# Residue replacements in a minibinder against a Treponema tetraphosphatase

The target was bis(5'-nucleosyl)-tetraphosphatase (symmetrical) from Treponema.

Target sequence: MSLPQFVSILSRVDSTGREPLPSFSGVDDSSCSSRFLSFLGQAQMPAFSFVSADMTALIARVDAYARAVLSPPRYEHSRRVAEFGCMLVRRYALEAQLEPHVYCAGIAHDMCREHSEVFLLRAAARDGFPIDVTERGTPLLLHGRAAACVLAQEFGVQDEVLLSAVRWHTFGCEDFGVLGKILFISDKIEPARAWAASLRGAVSTLTLDALAAKVVSASIACAEQKRTTPHPRTCAMLRALGKDVSQPV

Starting binder sequence: MPGRITPEQRDRARAALRELFGDRSDAFIERLVARLARAHDLAPSIDIEDHLRFLERQPDRFAR

A model of the two together, with the target as the first chain:
């Protein structure tokens, strides 16, 4: 997988040149979660160690919406992002209560990807941030901002860490904490991204920040190879990571 | 049907999807109608026409 394919994945609507994975349906009945997971033979849906009833209900509603508005390949990408992100939480021994939030963010991040351009522009016009010339020329790039609006308005999410991770996932954000970094990484390197095999292999040897820096650097390199200007938020994210990144193993 | 897609909205969605996917079975069309109805019921502030208009512009997304 080459860097141009990486940039193509970041800027394109459809990344599903591969056979789709089976759909998940296990989030819609949390009261039966342990029996349901036993029926499936192994947990495809994480059994969260620390999750509130409100968060469980939120995930179920967000999952139902994503299933309703996304094509099967796009929904399966979102599920892979959610699951890969939860794996990163465990890999880096992060707080277990982060997993439900990462899962929710993964399921939700693309849920407006197939909404109309009029809807995307309207949502972004109301979120308090300017729409830049790149986004105005390609409103699809606003799908993260629109998804954050839907999470806040329709699903009642008030958690700005969760909202910010979804809002800025397309280009990254200099202010990302752990959740935003995990979502950004997972979106770019989830298991069906054939080009990202070496980056996935580096999970076992790199810190979270070092891995994030490699993923951001790859995004910048791809934009430069295509003779386009990398987005300012992506550049700012790399600069922020450079200040605090540990030496690679 | 409090806070749900109206029968009129459902009929309009069905007719539009029939035109867009006219070569597909009735069962396929009804699955798409049901998906739009679920989306509307879960997020009632979003106009169902926004979802329908997107489908009309990118019909191959539902071929799978």
């Amino acid at each position: 997988m080459s860097l141009p394919q990486f940039v193509s994945i970041l800027s394109r609507v459809d990344s599903t040149g591969r056979e789709p994975l089976p759909s998940f349906s296990g989030v819609d009945d949390s009261s039966c979660s342990s029996r349901f997971l036993s029926f499936l033979g192994q947990a495809q849906m994480p059994a969260f160690s620390f999750v509130s009833a409100d968060m469980t209900a939120l995930i179920a509603r967000v999952d139902a919406y994503a299933r309703a508005v996304l094509s099967p390949p796009r929904y399966e990408h979102s599920r892979r992002v959610a699951e890969f992100g939860c794996m990163l939480v465990r890999r880096y021994a992060l707080e277990a209560q982060l997993e439900p939030h990462v899962y929710c963010a993964g399921i939700a991040h693309d849920m407006c990807r197939e909404h109309s351009e009029v809807f995307l522009l309207r949502a972004a016009a109301r979120d308090g941030f300017p729409i830049d010339v790149t986004e105005r020329g390609t409103p699809l790039l606003l799908h993260g901002r629109a998804a954050a609006c839907v999470l806040a308005q329709e699903f009642g999410v008030q958690d700005e860490v969760l909202l910010s991770a979804v809002r800025w996932h397309t280009f990254g954000c200099e202010d990302f904490g752990v959740l935003g970094k995990i979502l950004f990484i997972s979106d770019k390197i989830e298991p069906a991204r054939a080009w990202a095999a070496s980056l996935r292999g580096a999970v076992s040897t790199l810190t979270l920040d070092a891995l994030a820096a490699k993923v951001v650097s790859a995004s910048i390199a791809c934009a430069e190879q295509k003779r386009t200007t990398p987005h300012p938020r992506t550049c700012a994210m790399l600069r922020a990571l450079g200040k605090d990144v540990s030496q690679p193993v | 049907m409090p806070g749900r897609i109206t029968p009129e909205q459902r009929d309009r969605a069905r007719a539009a999807l029939r035109e867009l996917f006219g070569d597909r079975s009735d069962a396929f069309i009804e699955r798409l109608v049901a998906r739009l109805a679920r989306a509307h019921d879960l997020a009632p502030s979003i106009d169902i026409e926004d979802h329908l208009r997107f489908l009309e512009r990118q019909p191959d997304r539902f071929a799978r």

All structures and binding outcomes described here were predicted by computer, not measured.

1. The first variant made the replacement H51Q in the binder's third helix, where the histidine hydrogen-bonded to target Y65 and H115 and lay against both, as well as V69. The change was predicted to impair binding, so the starting design remained the running best. No reliable bound arrangement emerged. Glutamine can form hydrogen bonds, but probably could not reproduce the packing of a flat ring.

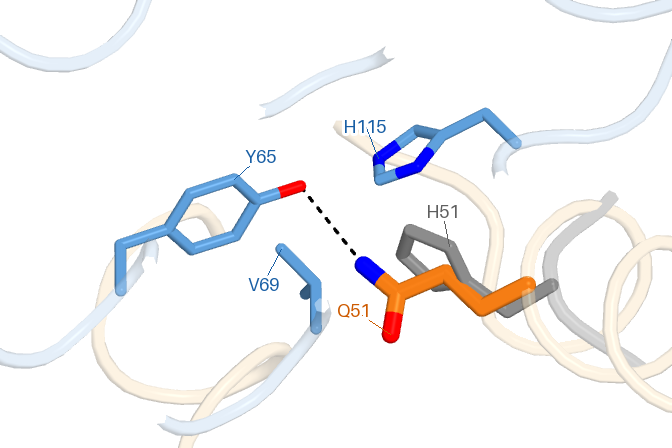
H51Q beside target Y65, V69 and H115, with the old side chain gray, the new one orange and target residues blue. The close-ups each come from a single predicted structure, whose polar contacts are dashed; the text follows the consensus of the predictions, so the two can differ.

2. R38W was paired with P44M. Binder R38, in the second helix, rested against target A68, while P44, in the following loop, grazed target E154. This variant was expected to be a much weaker binder, and its contacts were uncertain. Either a bulky indole or the loss of proline's rigidity could have been responsible.

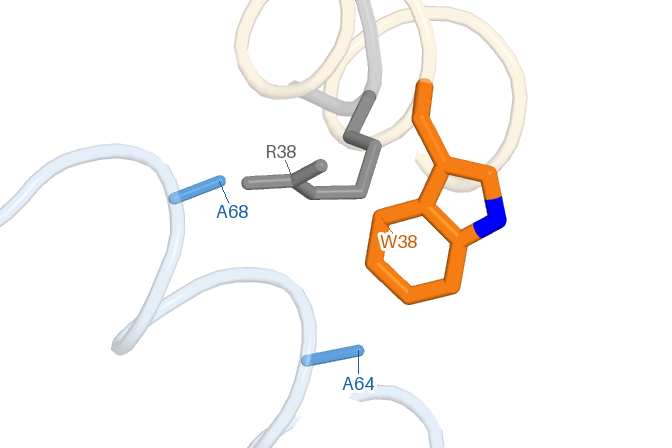
R38W overlaid on the earlier pose, near target A64 and A68.

3. A39V and D50N altered the second and third helices. Binder A39 touched target Y65, while D50 lay against target F119 and formed a salt bridge with R122. Together the replacements were predicted to impair binding severely. The binder could not be placed reliably, but crowding by the branched valine and loss of the charge pair were both plausible causes.

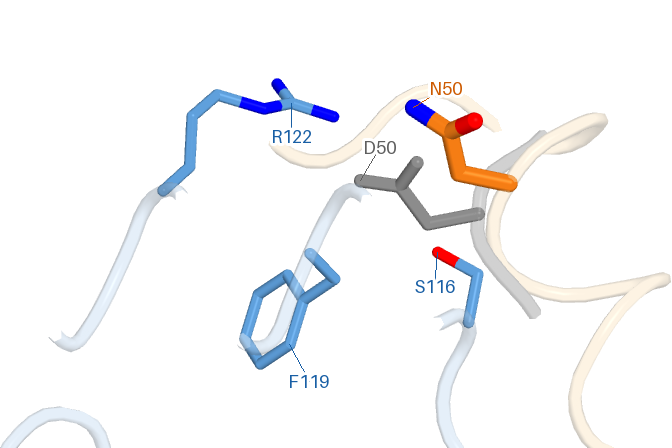
D50N overlaid on the earlier pose, with target S116, F119 and R122.

4. H51Q was combined with F54I in the third helix. The histidine contacted target Y65, V69 and H115, and the phenylalanine met E114 and H115. The variant was predicted to bind far more weakly and had no dependable pose. Since H51Q alone cost less, isoleucine probably added to the damage, perhaps because it branches close to the backbone.

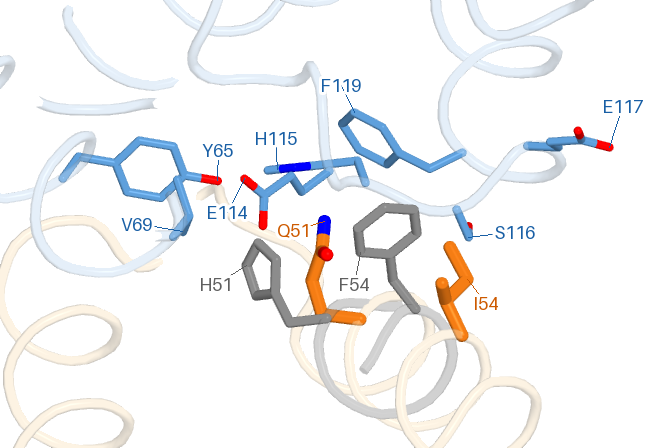
F54I and H51Q overlaid on the earlier pose, with target residues including Y65, V69, E114 and H115.

5. L42Y and A43V changed the end of the second helix and the adjoining loop. Binder L42 sat against target A64 and Y65, and binder A43 against Y65 and E154. A much weaker binder was expected. Its geometry was unresolved, though either larger side chain might have overfilled the space around target Y65.

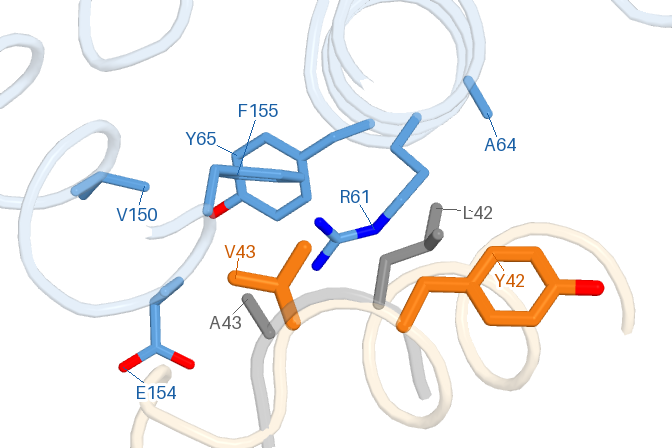
L42Y and A43V overlaid on the earlier pose, with target residues including A64, Y65 and E154.

6. F62K replaced a residue in the binder's C-terminal loop that had no persistent contact with the target. It was predicted to impair binding greatly and gave no trustworthy complex. Interface contacts did not explain this result; the phenylalanine may have supported the binder's own fold.

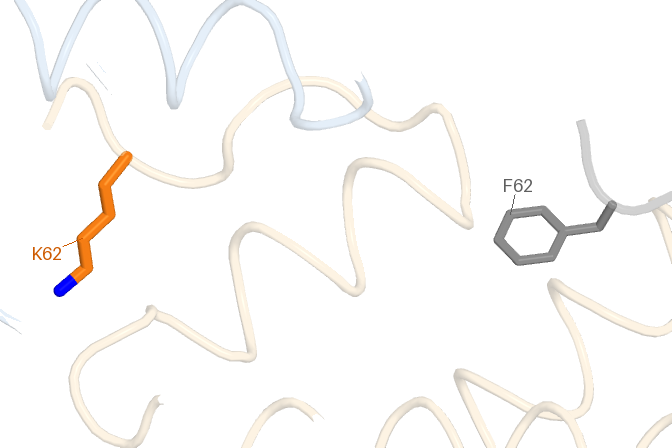
F62K overlaid on the earlier pose, with no target residue near enough to draw.

7. A43I was introduced with F54K. The loop alanine touched target Y65 and E154, and the helical phenylalanine touched E114 and H115. This variant was predicted to bind much more weakly, with no clear placement. Isoleucine may have crowded the loop, or lysine may have suited its site poorly, but the effects could not be separated.

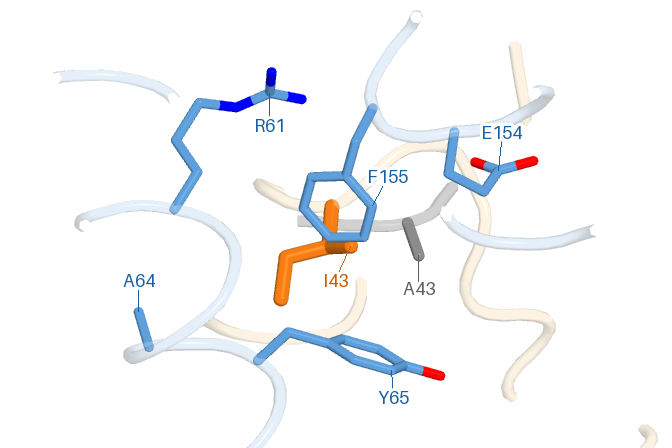
A43I overlaid on the earlier pose, with target residues including Y65, E154 and F155.

8. A39F enlarged the alanine beside target Y65, while D50R reversed the charge of the aspartate that met target F119 and R122. The pair was expected to make a far weaker binder. New contacts could not be assigned, although a clash with Y65 or repulsion from R122 would each have been consistent with variant 3.

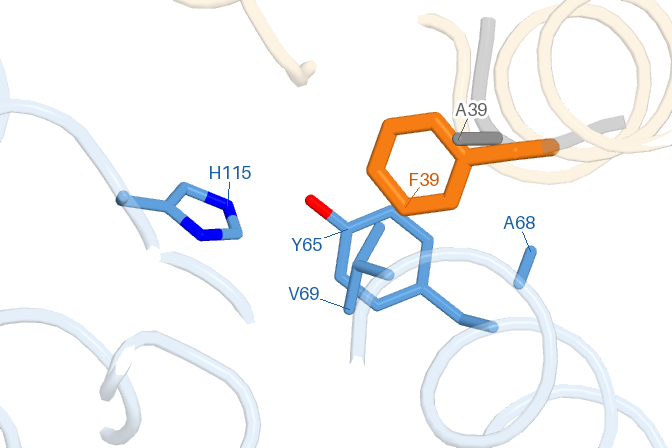
A39F overlaid on the earlier pose, among target Y65, A68, V69 and H115.

9. P44K and F54H replaced the loop proline that brushed target E154 and the ring that rested on target E114 and H115. Binding was predicted to be sharply impaired, and the binder's position was uncertain. A looser loop or a more polar ring of similar bulk might have contributed.

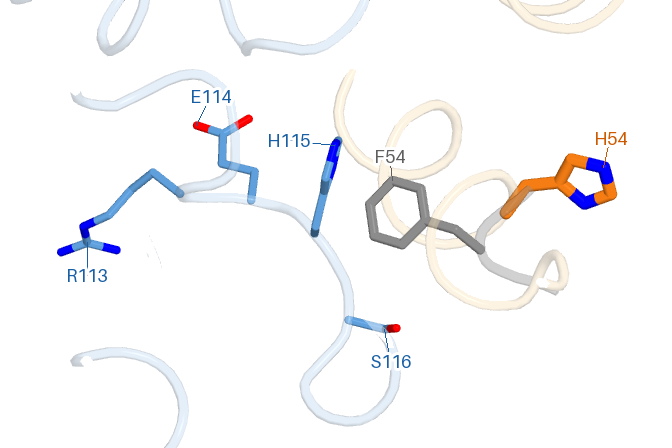
F54H beside target R113, E114, H115 and S116.

10. L42Y was next combined with R64L. Binder L42 contacted target A64 and Y65, whereas the terminal R64 only skimmed target P72. The variant was predicted to bind far more weakly, without a well-defined complex. Tyrosine's bulk was a reasonable suspect, as in variant 5, though L42Y was never tested alone.

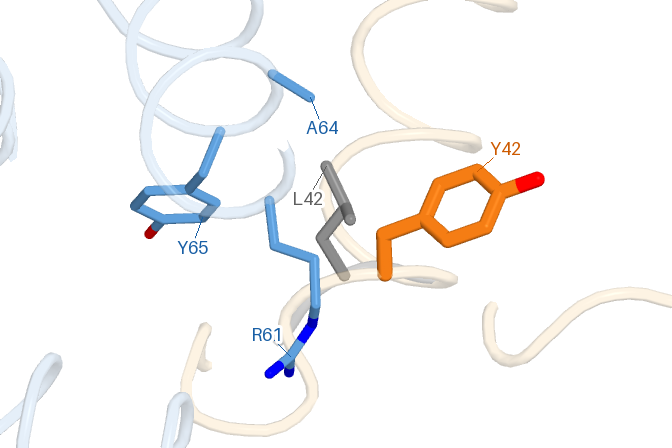
L42Y overlaid on the earlier pose, near target R61, A64 and Y65.

11. L42V shortened the side chain against target A64 and Y65, again with R64L near target P72. A weaker binder was expected, and its contacts remained undetermined. Comparison with variant 10 suggested that valine was tolerated better than tyrosine, although it may have lacked leucine's reach.

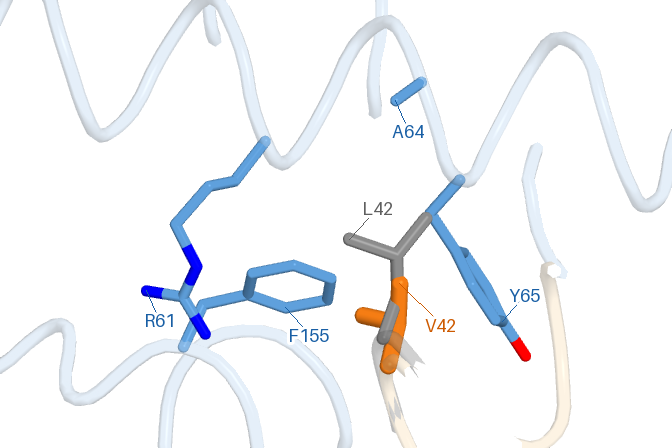
L42V overlaid on the earlier pose, with target R61, A64, Y65 and F155.

12. L42W alone replaced the same leucine beside target A64 and Y65. It was predicted to impair binding severely. No convincing pose emerged, but the results at this position together suggested a site fitted to a medium aliphatic side chain, with little room for an aromatic ring.

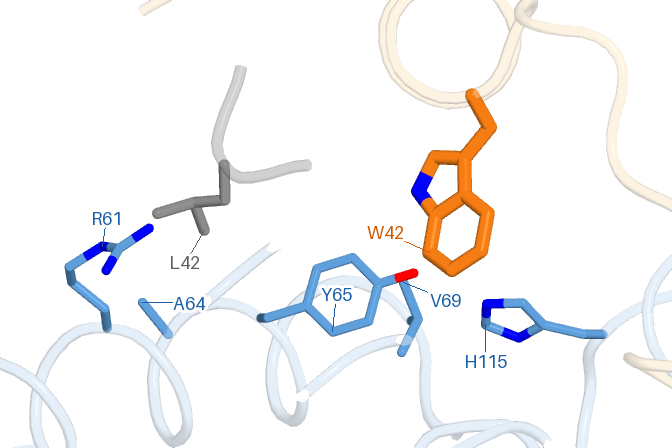
L42W overlaid on the earlier pose, with target residues including R61, A64 and Y65.

13. S45R and R61L changed two binder loops. S45 hydrogen-bonded to target E154 through both side chain and backbone, while binder R61 touched target S71 and formed a salt bridge with E114. The variant was predicted to bind more tightly and became the running best. Binder R45 kept the backbone bond, lay along target E154 and hydrogen-bonded to the backbone of Q153. Binder L61 still met target S71, but the salt bridge disappeared, as did a hydrogen bond from binder R35 to the target L70 backbone. Arginine's longer reach may have outweighed these losses, though neither replacement could be credited alone.

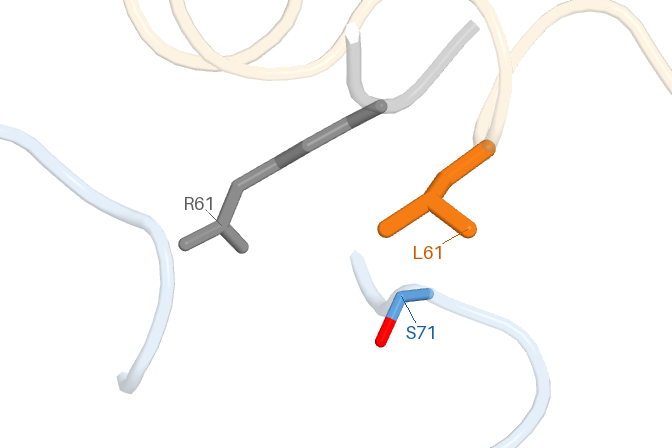
R61L beside target S71, with the old binder overlaid on the new pose.

14. F54A was added to the design carrying S45R and R61L, in which the phenylalanine lay against target V69 and E114. The replacement was predicted to improve binding greatly and was carried forward. Binder A54 touched target E114 and H115. Elsewhere, binder Q58 gained a hydrogen bond to the target V69 backbone, and binder A39 settled against target Y65. Binder R35 recovered its bond to the target L70 backbone, giving up a bond to R67 and packing against A68, while binder R53 left target S116. Alanine, which is small and favors helices, probably let the binder seat more snugly than the larger residues tried here could, although those were tested alongside other replacements in the starting design.

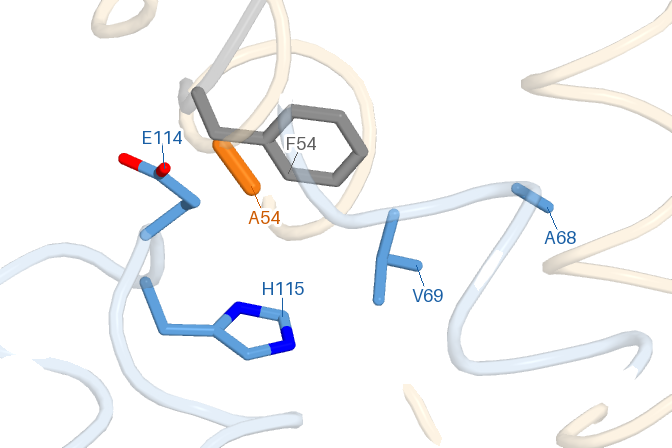
F54A with target A68, V69, E114 and H115.

15. R57K replaced a third-helix arginine that hydrogen-bonded to the backbone of target E114. Predicted binding was essentially unchanged, and the running best kept its arginine. Lysine bonded to the backbones of target E114 and H115, suggesting that either long, positively charged donor could serve.

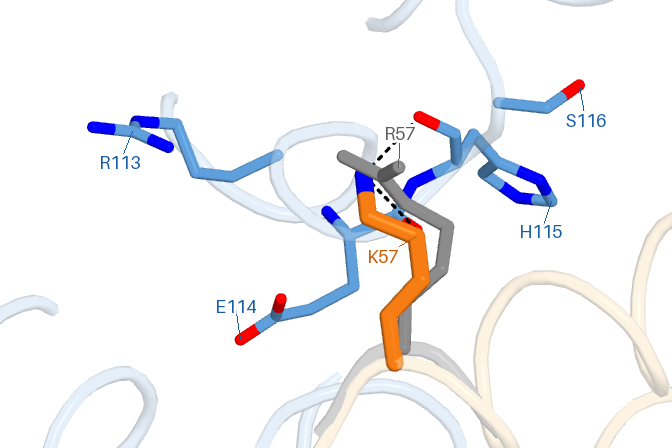
R57K near target R113, E114, H115 and S116.

The best design overall was variant 14, carrying S45R, F54A and R61L. Its interface was modelled with confidence, and it was expected to be a much stronger binder than the starting design.

Final binder sequence: MPGRITPEQRDRARAALRELFGDRSDAFIERLVARLARAHDLAPRIDIEDHLRALERQPDLFAR

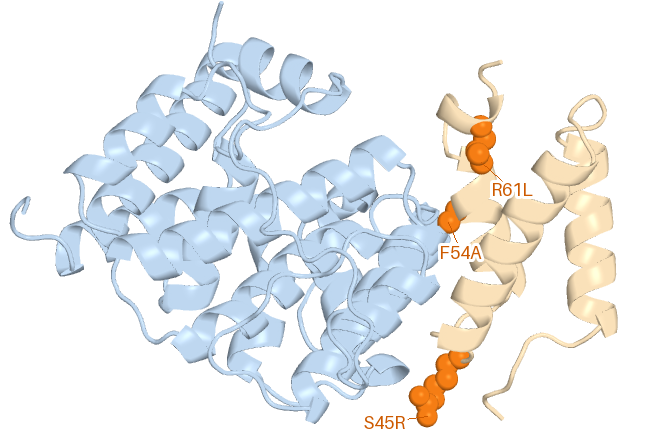
The final complex, with the target pale blue, the binder pale orange and side chains that differ from the start as orange spheres.

The predictions favored a close fit around target Y65, supplied by binder alanines 39 and 43, a medium aliphatic leucine at 42 and a hydrogen-bonding histidine at 51. Nearby, hydrophobic binder I46 covered target F119 and V150, and acidic binder D50 paired with target R122. Long polar side chains at binder positions 35, 45, 57 and 58 reached the target's backbone, with lysine an adequate alternative at 57. Arginine at 45 and leucine at 61 were favored as a pair, and the clearest single gain came from a small residue at 54, facing target E114 and H115.

The predictions disfavored tryptophan at binder position 42, glutamine at 51 and lysine at 62, even though the last site had no steady target contact. Evidence from paired replacements also argued, less firmly, against enlarging residues 39 and 43, removing the negative charge at 50 or giving up the proline at 44.